# A nanobody against ribosome-binding factor A: nanobody residues and their predicted effect on binding

The target was ribosome-binding factor A from Flavobacteriales, a small protein that helps the small ribosomal subunit mature. The chain used may be a single domain of it.

Target sequence: MDSNRQRKVNQLLQEELAEIFRQQSADIGKNLLISVTEVKISVDLSTAKVYLSIFPPEKRSDLIEEIGIVKSQIRKILGLKLAKQLRRIPELIFRLDTTLDDIEKINKALKDGDENNILNK

The binder was a nanobody of 113 residues.

Starting binder sequence: QVQLQESGGGLVQAGGSLRLSCAASGNTYILIRMGWYRQAPGKEREFVAAIFGVSTTFYADSVKGRFTISRDNAKNTVYLQMNSLKPEDTAVYYCASNGGTYWGQGTQVTVSS

Here is the predicted structure of the unmutated complex.
Amino acid sequence: MDSNRQRKVNQLLQEELAEIFRQQSADIGKNLLISVTEVKISVDLSTAKVYLSIFPPEKRSDLIEEIGIVKSQIRKILGLKLAKQLRRIPELIFRLDTTLDDIEKINKALKDGDENNILNK
Amino acid sequence: QVQLQESGGGLVQAGGSLRLSCAASGNTYILIRMGWYRQAPGKEREFVAAIFGVSTTFYADSVKGRFTISRDNAKNTVYLQMNSLKPEDTAVYYCASNGGTYWGQGTQVTVSS
Repeated sequence: MDSNRQRKVNQLLQEELAEIFRQQSADIGKNLLISVTEVKISVDLSTAKVYLSIFPPEKRSDLIEEIGIVKSQIRKILGLKLAKQLRRIPELIFRLDTTLDDIEKINKALKDGDENNILNK
Repeated sequence: QVQLQESGGGLVQAGGSLRLSCAASGNTYILIRMGWYRQAPGKEREFVAAIFGVSTTFYADSVKGRFTISRDNAKNTVYLQMNSLKPEDTAVYYCASNGGTYWGQGTQVTVSS
């Protein structure tokens, strides 16, 4: 149940977080890409789930853990950037976006599972 | 505000070692990514190494295995240990934070053959 206010805050946070993570990967170039794929703020605007796509894959586990460790620093940067636009910055929860990976796993299982009616039972 | 100050540059013979330091002062709480860049005369500034948070590191291919970036958050200091130095490592080395939001003034490293 996303209100118009929730949608506007989601978009604002997504844009600013994308800029923060773009800066963190700048000049590293092809060695690191961190993308913000979705922001889902809670109804009371107190907590935001932030979904990240991270490349290269071997860096995903280290970076998501490190981003979680530094999330208060990221929240502080957001506060400095958004002071005129938000009364408070929500708590941030960072998650890996595995949607494409999950779709690929489901599609592969369905192709194999045409023969695998066992899974449907 | 954040200020970055490099030190540890100098003249060294090829094959030698140097350790660069970058001391951060001011509102250092907001520093997430720290890195080292270098610029040789007539060339574009290039990425050397970065550390994200406290332990996740990245290196340019030209320095992998020879250079090590590290960070001491208690001292607000980032280090670049440079081993097996080559004349092509000669450059001004810059400390930077958050992808270039803050820069130091640079320290000269000269590697003689």

Residues in both chains are numbered sequentially along the sequences shown, so nanobody positions do not follow an antibody numbering scheme. The structures and the binding outcomes below all came from a structure prediction model; nothing was measured.

The site on the target was formed mostly by helices. One stretch ran from Ile20 to Ala26, with Asp27, Ile28 and Leu32 in the loop after it and Ile34 in a strand. The other ran from Lys59 to Leu80. The surface was mixed: greasy residues such as Ile28, Leu63, Ile67 and Ile77 lay among glutamines (Gln23, Gln24, Gln73), acids (Asp27, Glu66) and lysines (Lys59, Lys76).

In the starting model, the first binding loop (CDR1, binder residues 29 to 33) lay along target residues Gln73, Lys76 and Ile77 and reached Gln24. The second (CDR2) placed binder Phe52 and Phe58 on the greasy patch around Leu63, with binder Ser55 beside target Glu66. The third (CDR3) was short and sat near Gln23 and Gln24. Each mutant below was compared with the current lead, which at the outset was the starting binder.

## 1. Serine in place of Leu31

Leu31 sat in CDR1, where its backbone hydrogen-bonded to target Gln73. The mutation exchanged a greasy side chain for a small polar one.

With serine at position 31, the binder may well bind the target less avidly. The lead was unchanged. Ser31 had only marginal contact with Gln73, and the neighboring backbone bond from binder Tyr29 to Gln73 was also gone. Binder Arg33 gained a salt bridge with target Asp27. Serine's polarity may have suited this position less well than leucine's greasy chain.

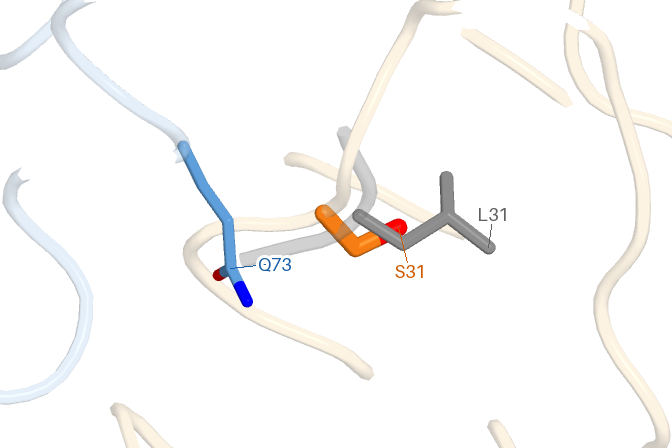
Serine in place of Leu31, with the old side chain in gray, the new one in orange and target residue Gln73 in blue. These views use one predicted model apiece and draw its polar contacts as dashes; the discussion ignores those that don't recur across predictions.

## 2. Phenylalanine in place of Leu31, with serine in place of Thr57

This mutant returned to Leu31 and its backbone bond to target Gln73, and also altered Thr57 in CDR2, whose backbone hydrogen-bonded to target Lys59.

The variant with Phe31 and Ser57 was likely to bind the target less avidly than the current lead, which was retained. Both backbone bonds were lost, leaving slight contact at each position, although binder Ser55 gained a backbone bond to target Glu66. Phenylalanine's greater bulk may have been unwelcome at position 31, but with two mutations made together, neither can be assigned the loss.

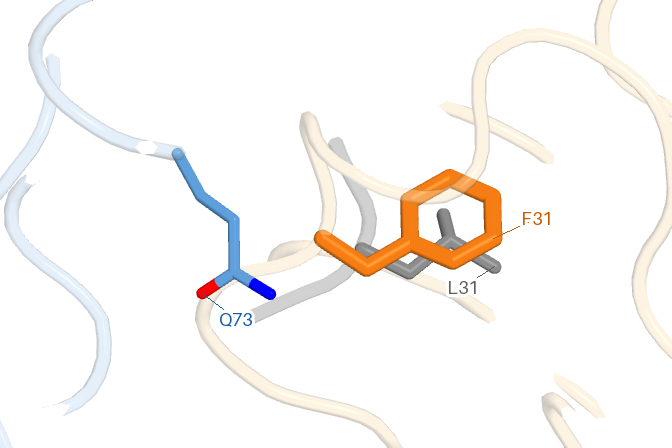
Phenylalanine in place of Leu31, shown with target residue Gln73.

## 3. Phenylalanine in place of Tyr29

Tyr29, at the start of CDR1, made a backbone hydrogen bond to target Gln73 and laid its ring against target Lys76. The mutation removed only the ring's hydroxyl group.

The binder with Phe29 was predicted to match the current lead, and the lead stayed as it was. Phe29 kept both contacts and also reached target Leu80, while binder Leu31 lost its backbone bond to Gln73. The hydroxyl had no listed partner on the target, which probably explains why its removal mattered little.

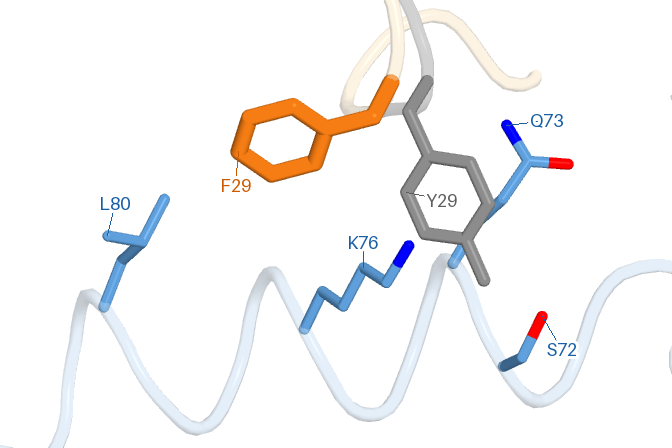
Phenylalanine in place of Tyr29, shown with target residues Ser72, Gln73, Lys76 and Leu80.

## 4. Threonine in place of Asn98

Asn98 belonged to the short CDR3 and only grazed target residues Gln23 and Gln24.

With threonine at position 98, the binder may well bind the target just as before, so the lead did not change. Thr98 touched the same two glutamines just as lightly. Elsewhere, binder Arg33 formed a salt bridge with target Asp27, while binder Leu31 lost its backbone bond to Gln73. One small polar side chain had replaced another with little local contact at stake, which fits the flat result.

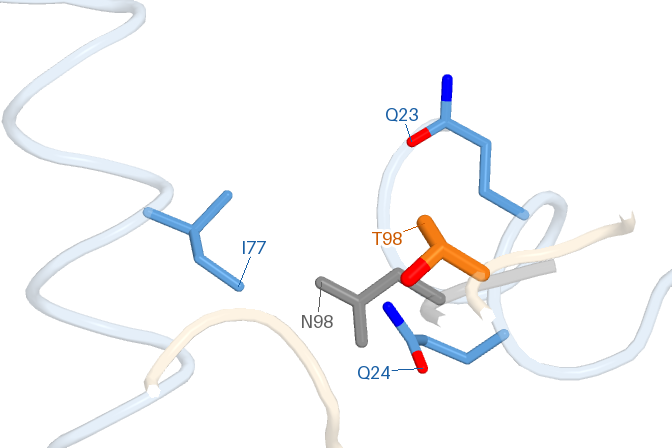
Threonine in place of Asn98, shown with target residues Gln23, Gln24 and Ile77.

## 5. Tyrosine in place of Leu31

The lead still carried Leu31, joined to target Gln73 through its backbone. This mutation introduced a large aromatic side chain bearing a hydroxyl group.

The Tyr31 variant was likely to bind the target less avidly than the current lead, and it was not carried forward. Tyr31 made only a glancing contact with Gln73. Binder Tyr29 lost its backbone bond to that glutamine but gained contact with target Ile77, which binder Ile30 gave up. The larger, more polar side chain may have fitted this position poorly.

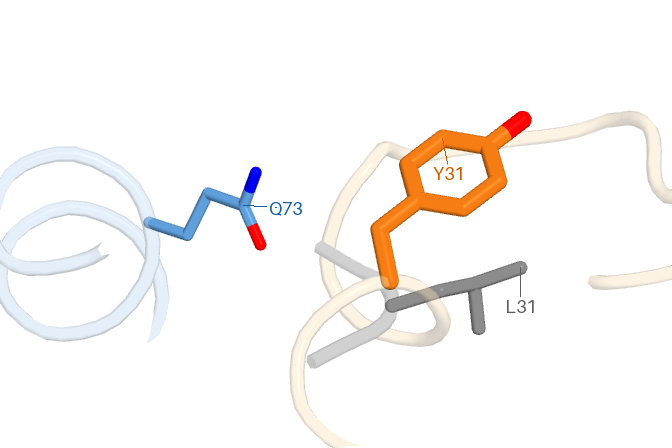
Tyrosine in place of Leu31, shown with target residue Gln73.

## 6. Threonine in place of Ser55

Ser55 sat in CDR2, where its side chain hydrogen-bonded to target Glu66. Threonine keeps the hydroxyl and adds a methyl group.

The binder with Thr55 was predicted to perform level with the current lead, which remained in place. The side-chain bond to Glu66 survived and a backbone bond to the same residue joined it. Binder Leu31 lost its bond to Gln73, and binder Phe47 lost contact with target Asp27. Retention of the hydroxyl probably accounts for the small effect.

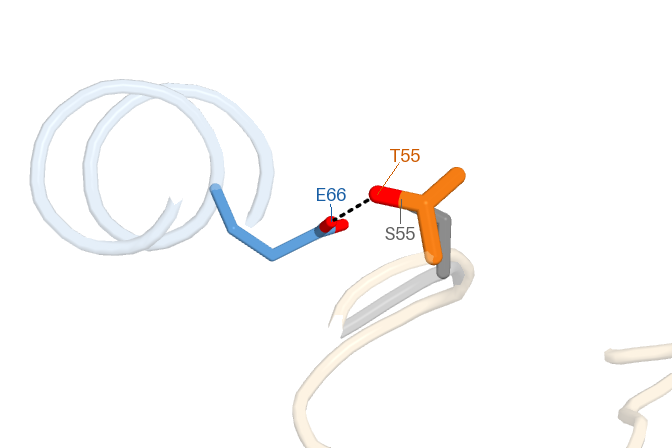
Threonine in place of Ser55, shown with target residue Glu66.

## 7. Glutamine in place of Thr57

Thr57, toward the end of CDR2, made a backbone hydrogen bond to target Lys59. Here it was changed alone, to a longer polar residue.

With glutamine at position 57, the binder may well bind the target as avidly as before; the lead was kept. The bond to Lys59 disappeared and Gln57 had only faint contact with that lysine. No other contact changed, so this backbone bond probably contributed little to the prediction.

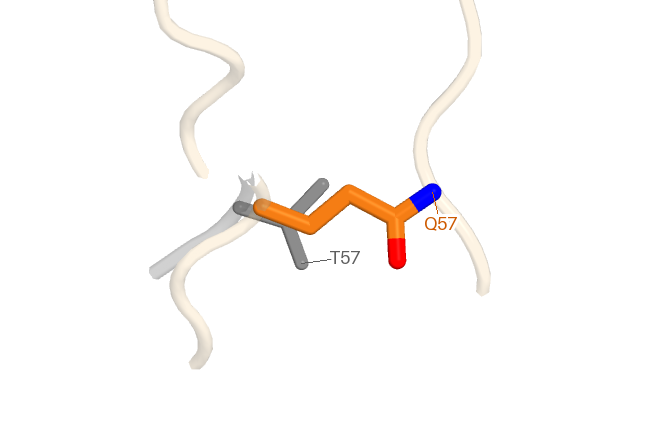
Glutamine in place of Thr57, with no target residue close enough to be drawn.

## 8. Lysine in place of Ala50

Ala50 lay at the edge of CDR2, just brushing target Ile28. The mutation put a long, positively charged side chain near target Asp27.

The Lys50 variant was likely to bind the target less avidly than the current lead, so alanine was retained. Lys50 did form a salt bridge with Asp27, and binder Phe52 gained contact with target Ile34. Against that, binder Arg33 no longer touched Ile28, binder Ile32 lost target Ile74, and binder Leu31 lost its bond to Gln73. A bulky charged chain in place of a tiny one may have disturbed its surroundings, though the contacts do not settle the matter.

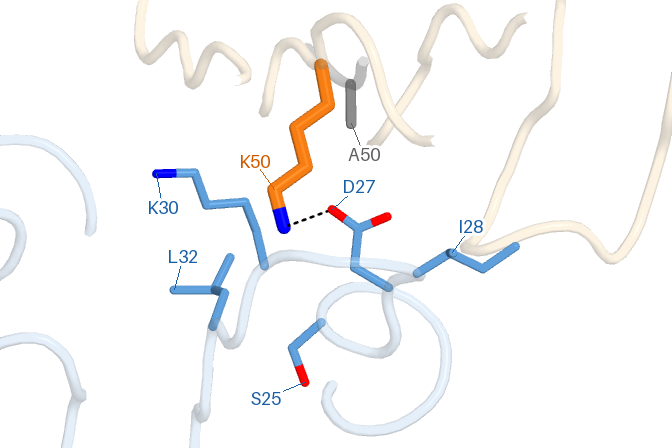
Lysine in place of Ala50, shown with target residues Ser25, Asp27, Ile28, Lys30 and Leu32.

## 9. Lysine in place of Leu31

Position 31 still held leucine, with its backbone bond to target Gln73. This mutation gave it a positive charge.

The binder with Lys31 was predicted to fall far short of the current lead, which was unchanged. The model could not place this mutant reliably on the target, so there are no trustworthy new contacts to describe. A charge may be poorly tolerated here, but the structure cannot show why.

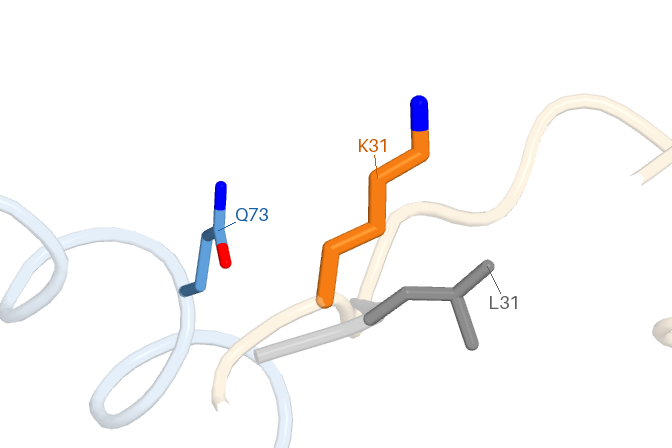
Lysine in place of Leu31, shown with target residue Gln73.

## 10. Isoleucine in place of Leu31, with glutamine in place of Thr101

Leu31 again contributed its backbone bond to target Gln73. Thr101, at the end of CDR3, had only a light touch on target Gln23.

With Ile31 and Gln101 together, the binder may well bind the target more avidly. Both mutations were carried forward in a new lead. Neither new residue had more than slight contact with its glutamine, and the backbone bonds from binder residues 29 and 31 to Gln73 were absent. Binder Ser55 and Thr56 gained backbone bonds to target Glu66, and binder Tyr37 a hydrogen bond to target Asp27. Isoleucine preserved leucine's size and greasy character, but the contacts do not show which mutation helped.

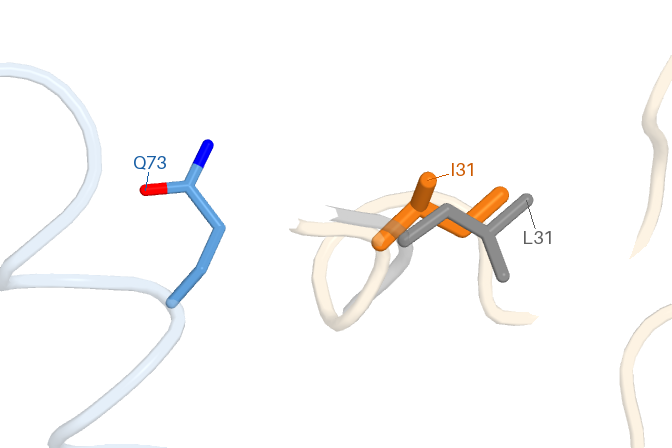
Isoleucine in place of Leu31, shown with target residue Gln73.

## 11. Glutamate in place of Asn98

In the lead with Ile31 and Gln101, Asn98 rested against target Gln24. The mutation added a negative charge in CDR3.

The Glu98 variant was likely to bind the target about as well as the current lead, which kept its asparagine. Glu98 hydrogen-bonded to Gln24, and binder Ile31 regained a backbone bond to Gln73. In turn, binder Tyr37 lost its bond to Asp27 and binder Thr56 its backbone bond to Glu66. The polar partnership with Gln24 may have offset those losses.

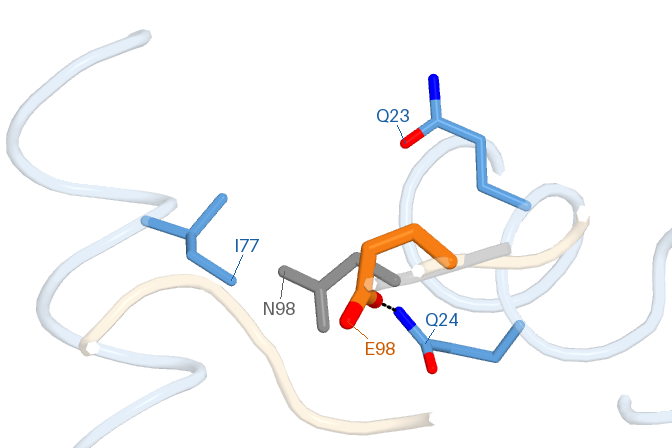
Glutamate in place of Asn98, shown with target residues Gln23, Gln24 and Ile77.

## 12. Threonine in place of Arg33

Arg33, the last of the CDR1 contact residues, was busy: its side chain hydrogen-bonded to the backbone of target Gln24, formed a salt bridge with target Asp27, and lay against Gln24 and Ile28. Threonine is much shorter and uncharged.

The binder with Thr33 was predicted to outbind the current lead. It became the new lead, now carrying Ile31, Thr33 and Gln101. The salt bridge was gone, but Thr33 still touched Gln24 and Ile28, kept a side-chain bond to the backbone of Gln24 and added a backbone bond to that residue. Binder Tyr29 and Ile31 also regained backbone bonds to Gln73. A compact polar residue may therefore have served this position better than a long charged one.

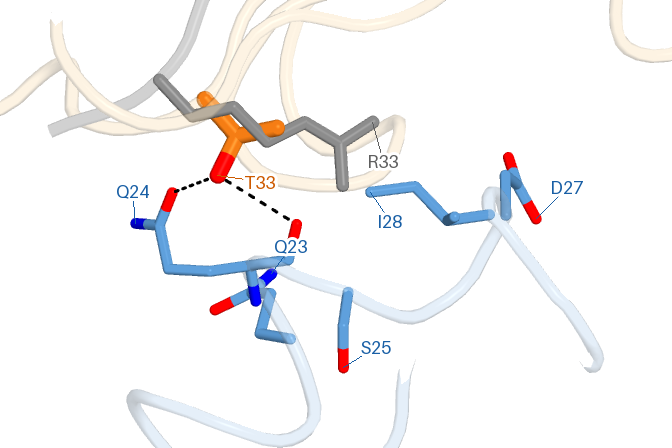
Threonine in place of Arg33, shown with target residues Gln23, Gln24, Ser25, Asp27 and Ile28.

## 13. Aspartate in place of Tyr29

Tyr29 touched target Lys76 and made a backbone bond to target Gln73. The mutation replaced its large ring with a short, negatively charged side chain.

With aspartate at position 29, the binder may well bind the target more avidly. The mutation was carried forward, so the lead now held Asp29, Ile31, Thr33 and Gln101. Asp29 formed a salt bridge with Lys76 and stayed in contact with it, while binder Ile30 also came to rest on that lysine. The backbone bonds from positions 29 and 31 to Gln73 were lost. The attraction between opposite charges is the likeliest reason for the gain.

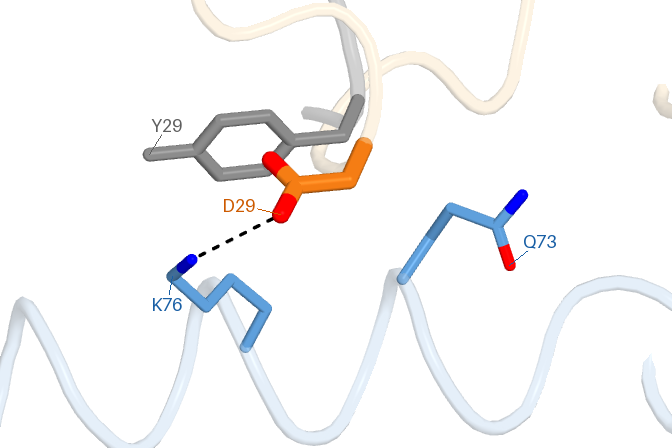
Aspartate in place of Tyr29, shown with target residues Gln73 and Lys76.

## 14. Aspartate in place of Gly99

Gly99, in the middle of CDR3, made a backbone hydrogen bond to target Gln23. The mutation introduced both a side chain and a negative charge.

The Asp99 variant was likely to bind the target less avidly than the current lead, and glycine was retained. Asp99 touched Gln23 and Ala26 but lost the backbone bond, and its charge came close to that of target Asp27. Binder Ala50 also lost contact with Ile28. Repulsion between the two like charges probably contributed.

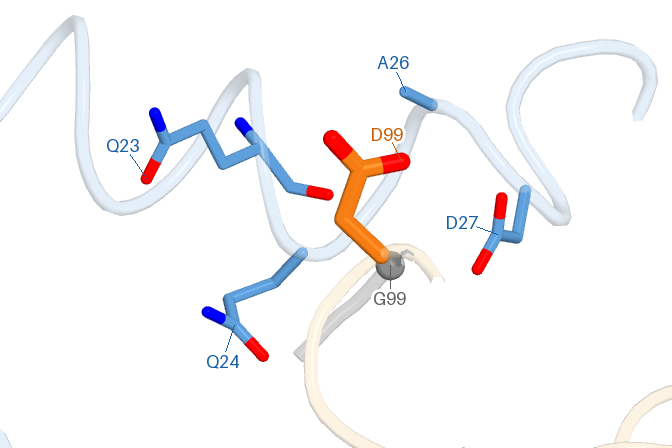
Aspartate in place of Gly99, shown with target residues Gln23, Gln24, Ala26 and Asp27.

## 15. Proline in place of Thr33, with histidine in place of Asn98

In the lead, Thr33 hydrogen-bonded to target Gln24 through both its backbone and its side chain. Asn98 made a backbone bond to target Gln23 and rested on Gln24.

The binder with Pro33 and His98 was predicted to underperform the current lead by a wide margin, so neither mutation was kept. Pro33 still touched Gln24 but had lost both hydrogen bonds. His98 bonded to Gln24 and, through its backbone, to target Asp27. The bonds lost at position 33 may have been costly, but the paired mutations cannot be separated.

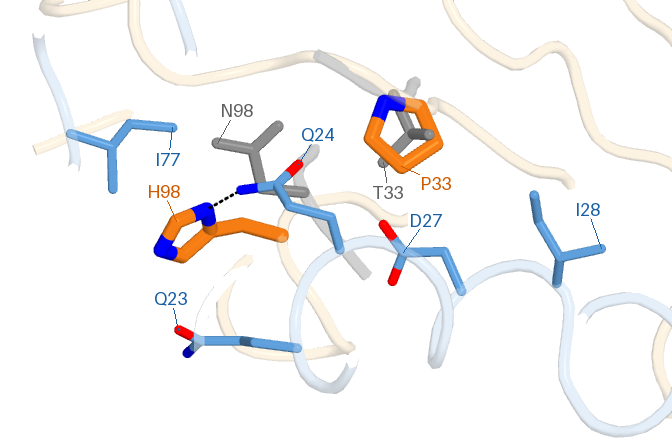
Proline in place of Thr33 and histidine in place of Asn98, shown with target residues Gln23, Gln24, Asp27, Ile28 and Ile77.

## 16. Glutamate in place of Asp29, with methionine in place of Ile30

Asp29 held its salt bridge to target Lys76, and Ile30 beside it lay against Lys76 and Ile77. Glutamate kept the charge on a longer chain; methionine was a more flexible greasy residue.

With Glu29 and Met30, the binder may well bind the target less avidly, and the lead stayed as it was. Glu29 still touched Lys76, but the salt bridge was gone. Met30 kept its contacts and added target Leu80, while binder Thr56 lost its backbone bond to Glu66. The missing salt bridge is a plausible cause, although the two mutations were not tested apart.

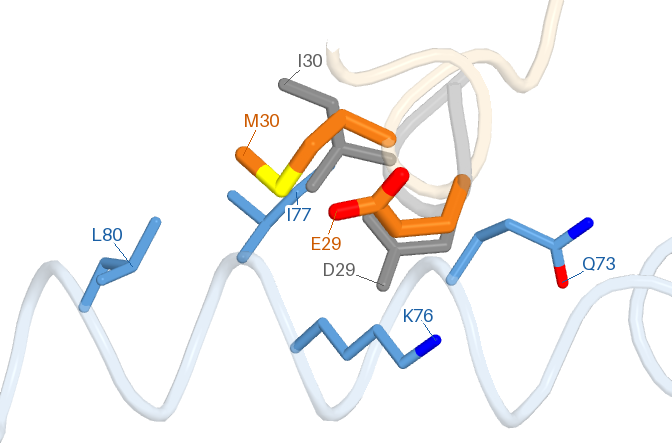
Glutamate in place of Asp29 and methionine in place of Ile30, shown with target residues Gln73, Lys76, Ile77 and Leu80.

## 17. Threonine in place of Gly99

Gly99 still supplied its backbone bond to target Gln23. This mutation added a small, uncharged side chain.

The Thr99 variant was likely to bind the target less avidly than the current lead, which kept glycine. Locally, Thr99 gained contacts: its side chain bonded to the backbone of Gln23 and touched Gln23, Gln24 and Ile28. Yet binder Thr56 lost both of its hydrogen bonds to target Glu66, and binder Phe52 lost Ile34. The added bulk may have cost more at a distance than it gained nearby.

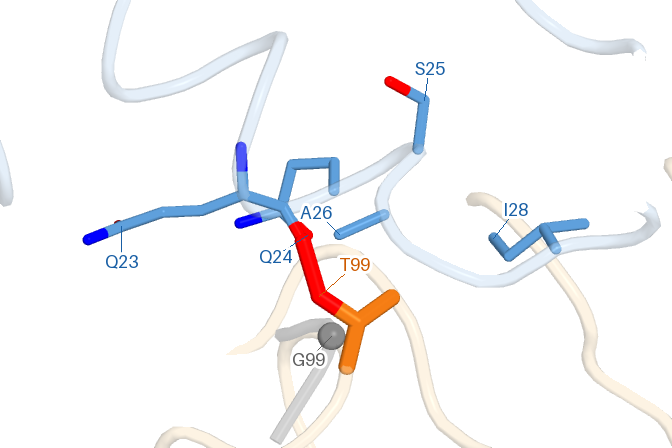
Threonine in place of Gly99, shown with target residues Gln23, Gln24, Ser25, Ala26 and Ile28.

## 18. Methionine in place of Phe52

Phe52, in CDR2, covered the greasy patch, touching target residues Gln24, Ile34, Leu63, Glu66 and Ile67. Methionine is also greasy but has no ring.

The binder with Met52 was predicted to underperform the current lead, so phenylalanine remained. Met52 touched only Leu63. Binder Val54 lost target Ile69, and binder Ser55 lost its backbone bond to Glu66. The loss of the broad aromatic surface probably explains much of the drop.

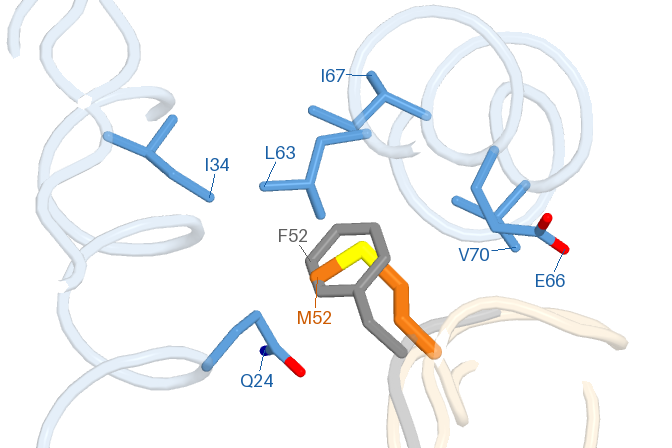
Methionine in place of Phe52, shown with target residues Gln24, Ile34, Leu63, Glu66, Ile67 and Val70.

## 19. Alanine in place of Ser55

In the lead, Ser55 hydrogen-bonded to target Glu66 through both its backbone and its side chain. Alanine removed the hydroxyl.

With alanine at position 55, the binder may well bind the target just as before, and the lead kept its serine. The side-chain bond was lost, the backbone bond remained, and no other contact changed. The surviving bond may have been enough to hold this part of CDR2 in place.

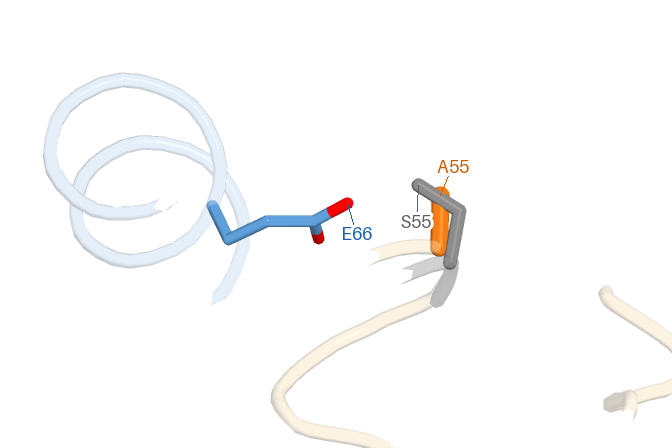
Alanine in place of Ser55, shown with target residue Glu66.

## The final design and what this target wants

The best design overall was the lead from the thirteenth mutant, with Asp29, Ile31, Thr33 and Gln101. It was predicted to bind far more avidly than the starting binder, and its interface was modelled with confidence.

Final binder sequence: QVQLQESGGGLVQAGGSLRLSCAASGNTDIIITMGWYRQAPGKEREFVAAIFGVSTTFYADSVKGRFTISRDNAKNTVYLQMNSLKPEDTAVYYCASNGGQYWGQGTQVTVSS

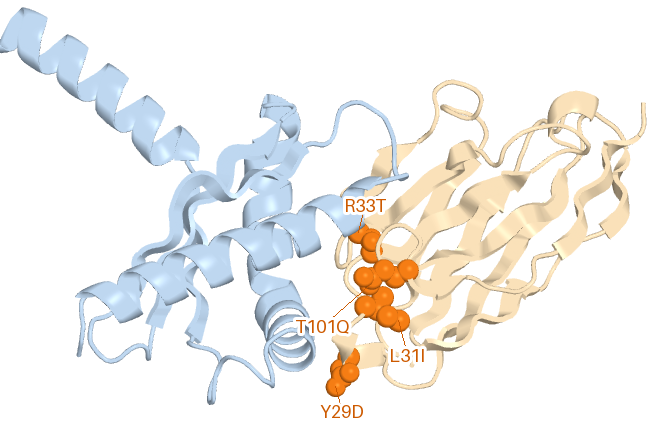
The whole final complex, with the target in pale blue, the binder in pale orange and the side chains that differ from the start as orange spheres.

The predictions favored a short acid at binder position 29, facing target Lys76. Phenylalanine did no better than tyrosine there, and glutamate fell behind aspartate, though only alongside a change at position 30. Position 31 favored a mid-sized greasy residue: serine, tyrosine and lysine each lowered the prediction alone, and phenylalanine did so in a pair. Isoleucine's benefit came with Gln101, so its own share is unknown.

At position 33, small, polar threonine was favored over arginine beside target Gln24. Proline is best avoided on present evidence, though it was tested only with His98. Position 52 called for a broad aromatic ring over Leu63, Ile67 and their neighbors. Binder Phe58 covered Ile28, Leu32 and Leu63 in the same greasy region, but was never varied.

Position 99 favored glycine, since both a charged and an uncharged side chain lowered the prediction. Position 50 favored small alanine over lysine, even though lysine found a salt bridge. Positions 55, 57 and 98 were more forgiving: each accepted single mutations with little predicted change.

The broader lesson is that a new contact did not guarantee a better prediction. The favored binder paired one well-placed negative charge with Lys76, kept its aromatic cover over the greasy patch, and stayed compact near Gln23, Gln24 and Asp27, where added bulk or a second negative charge at position 99 was predicted to hurt.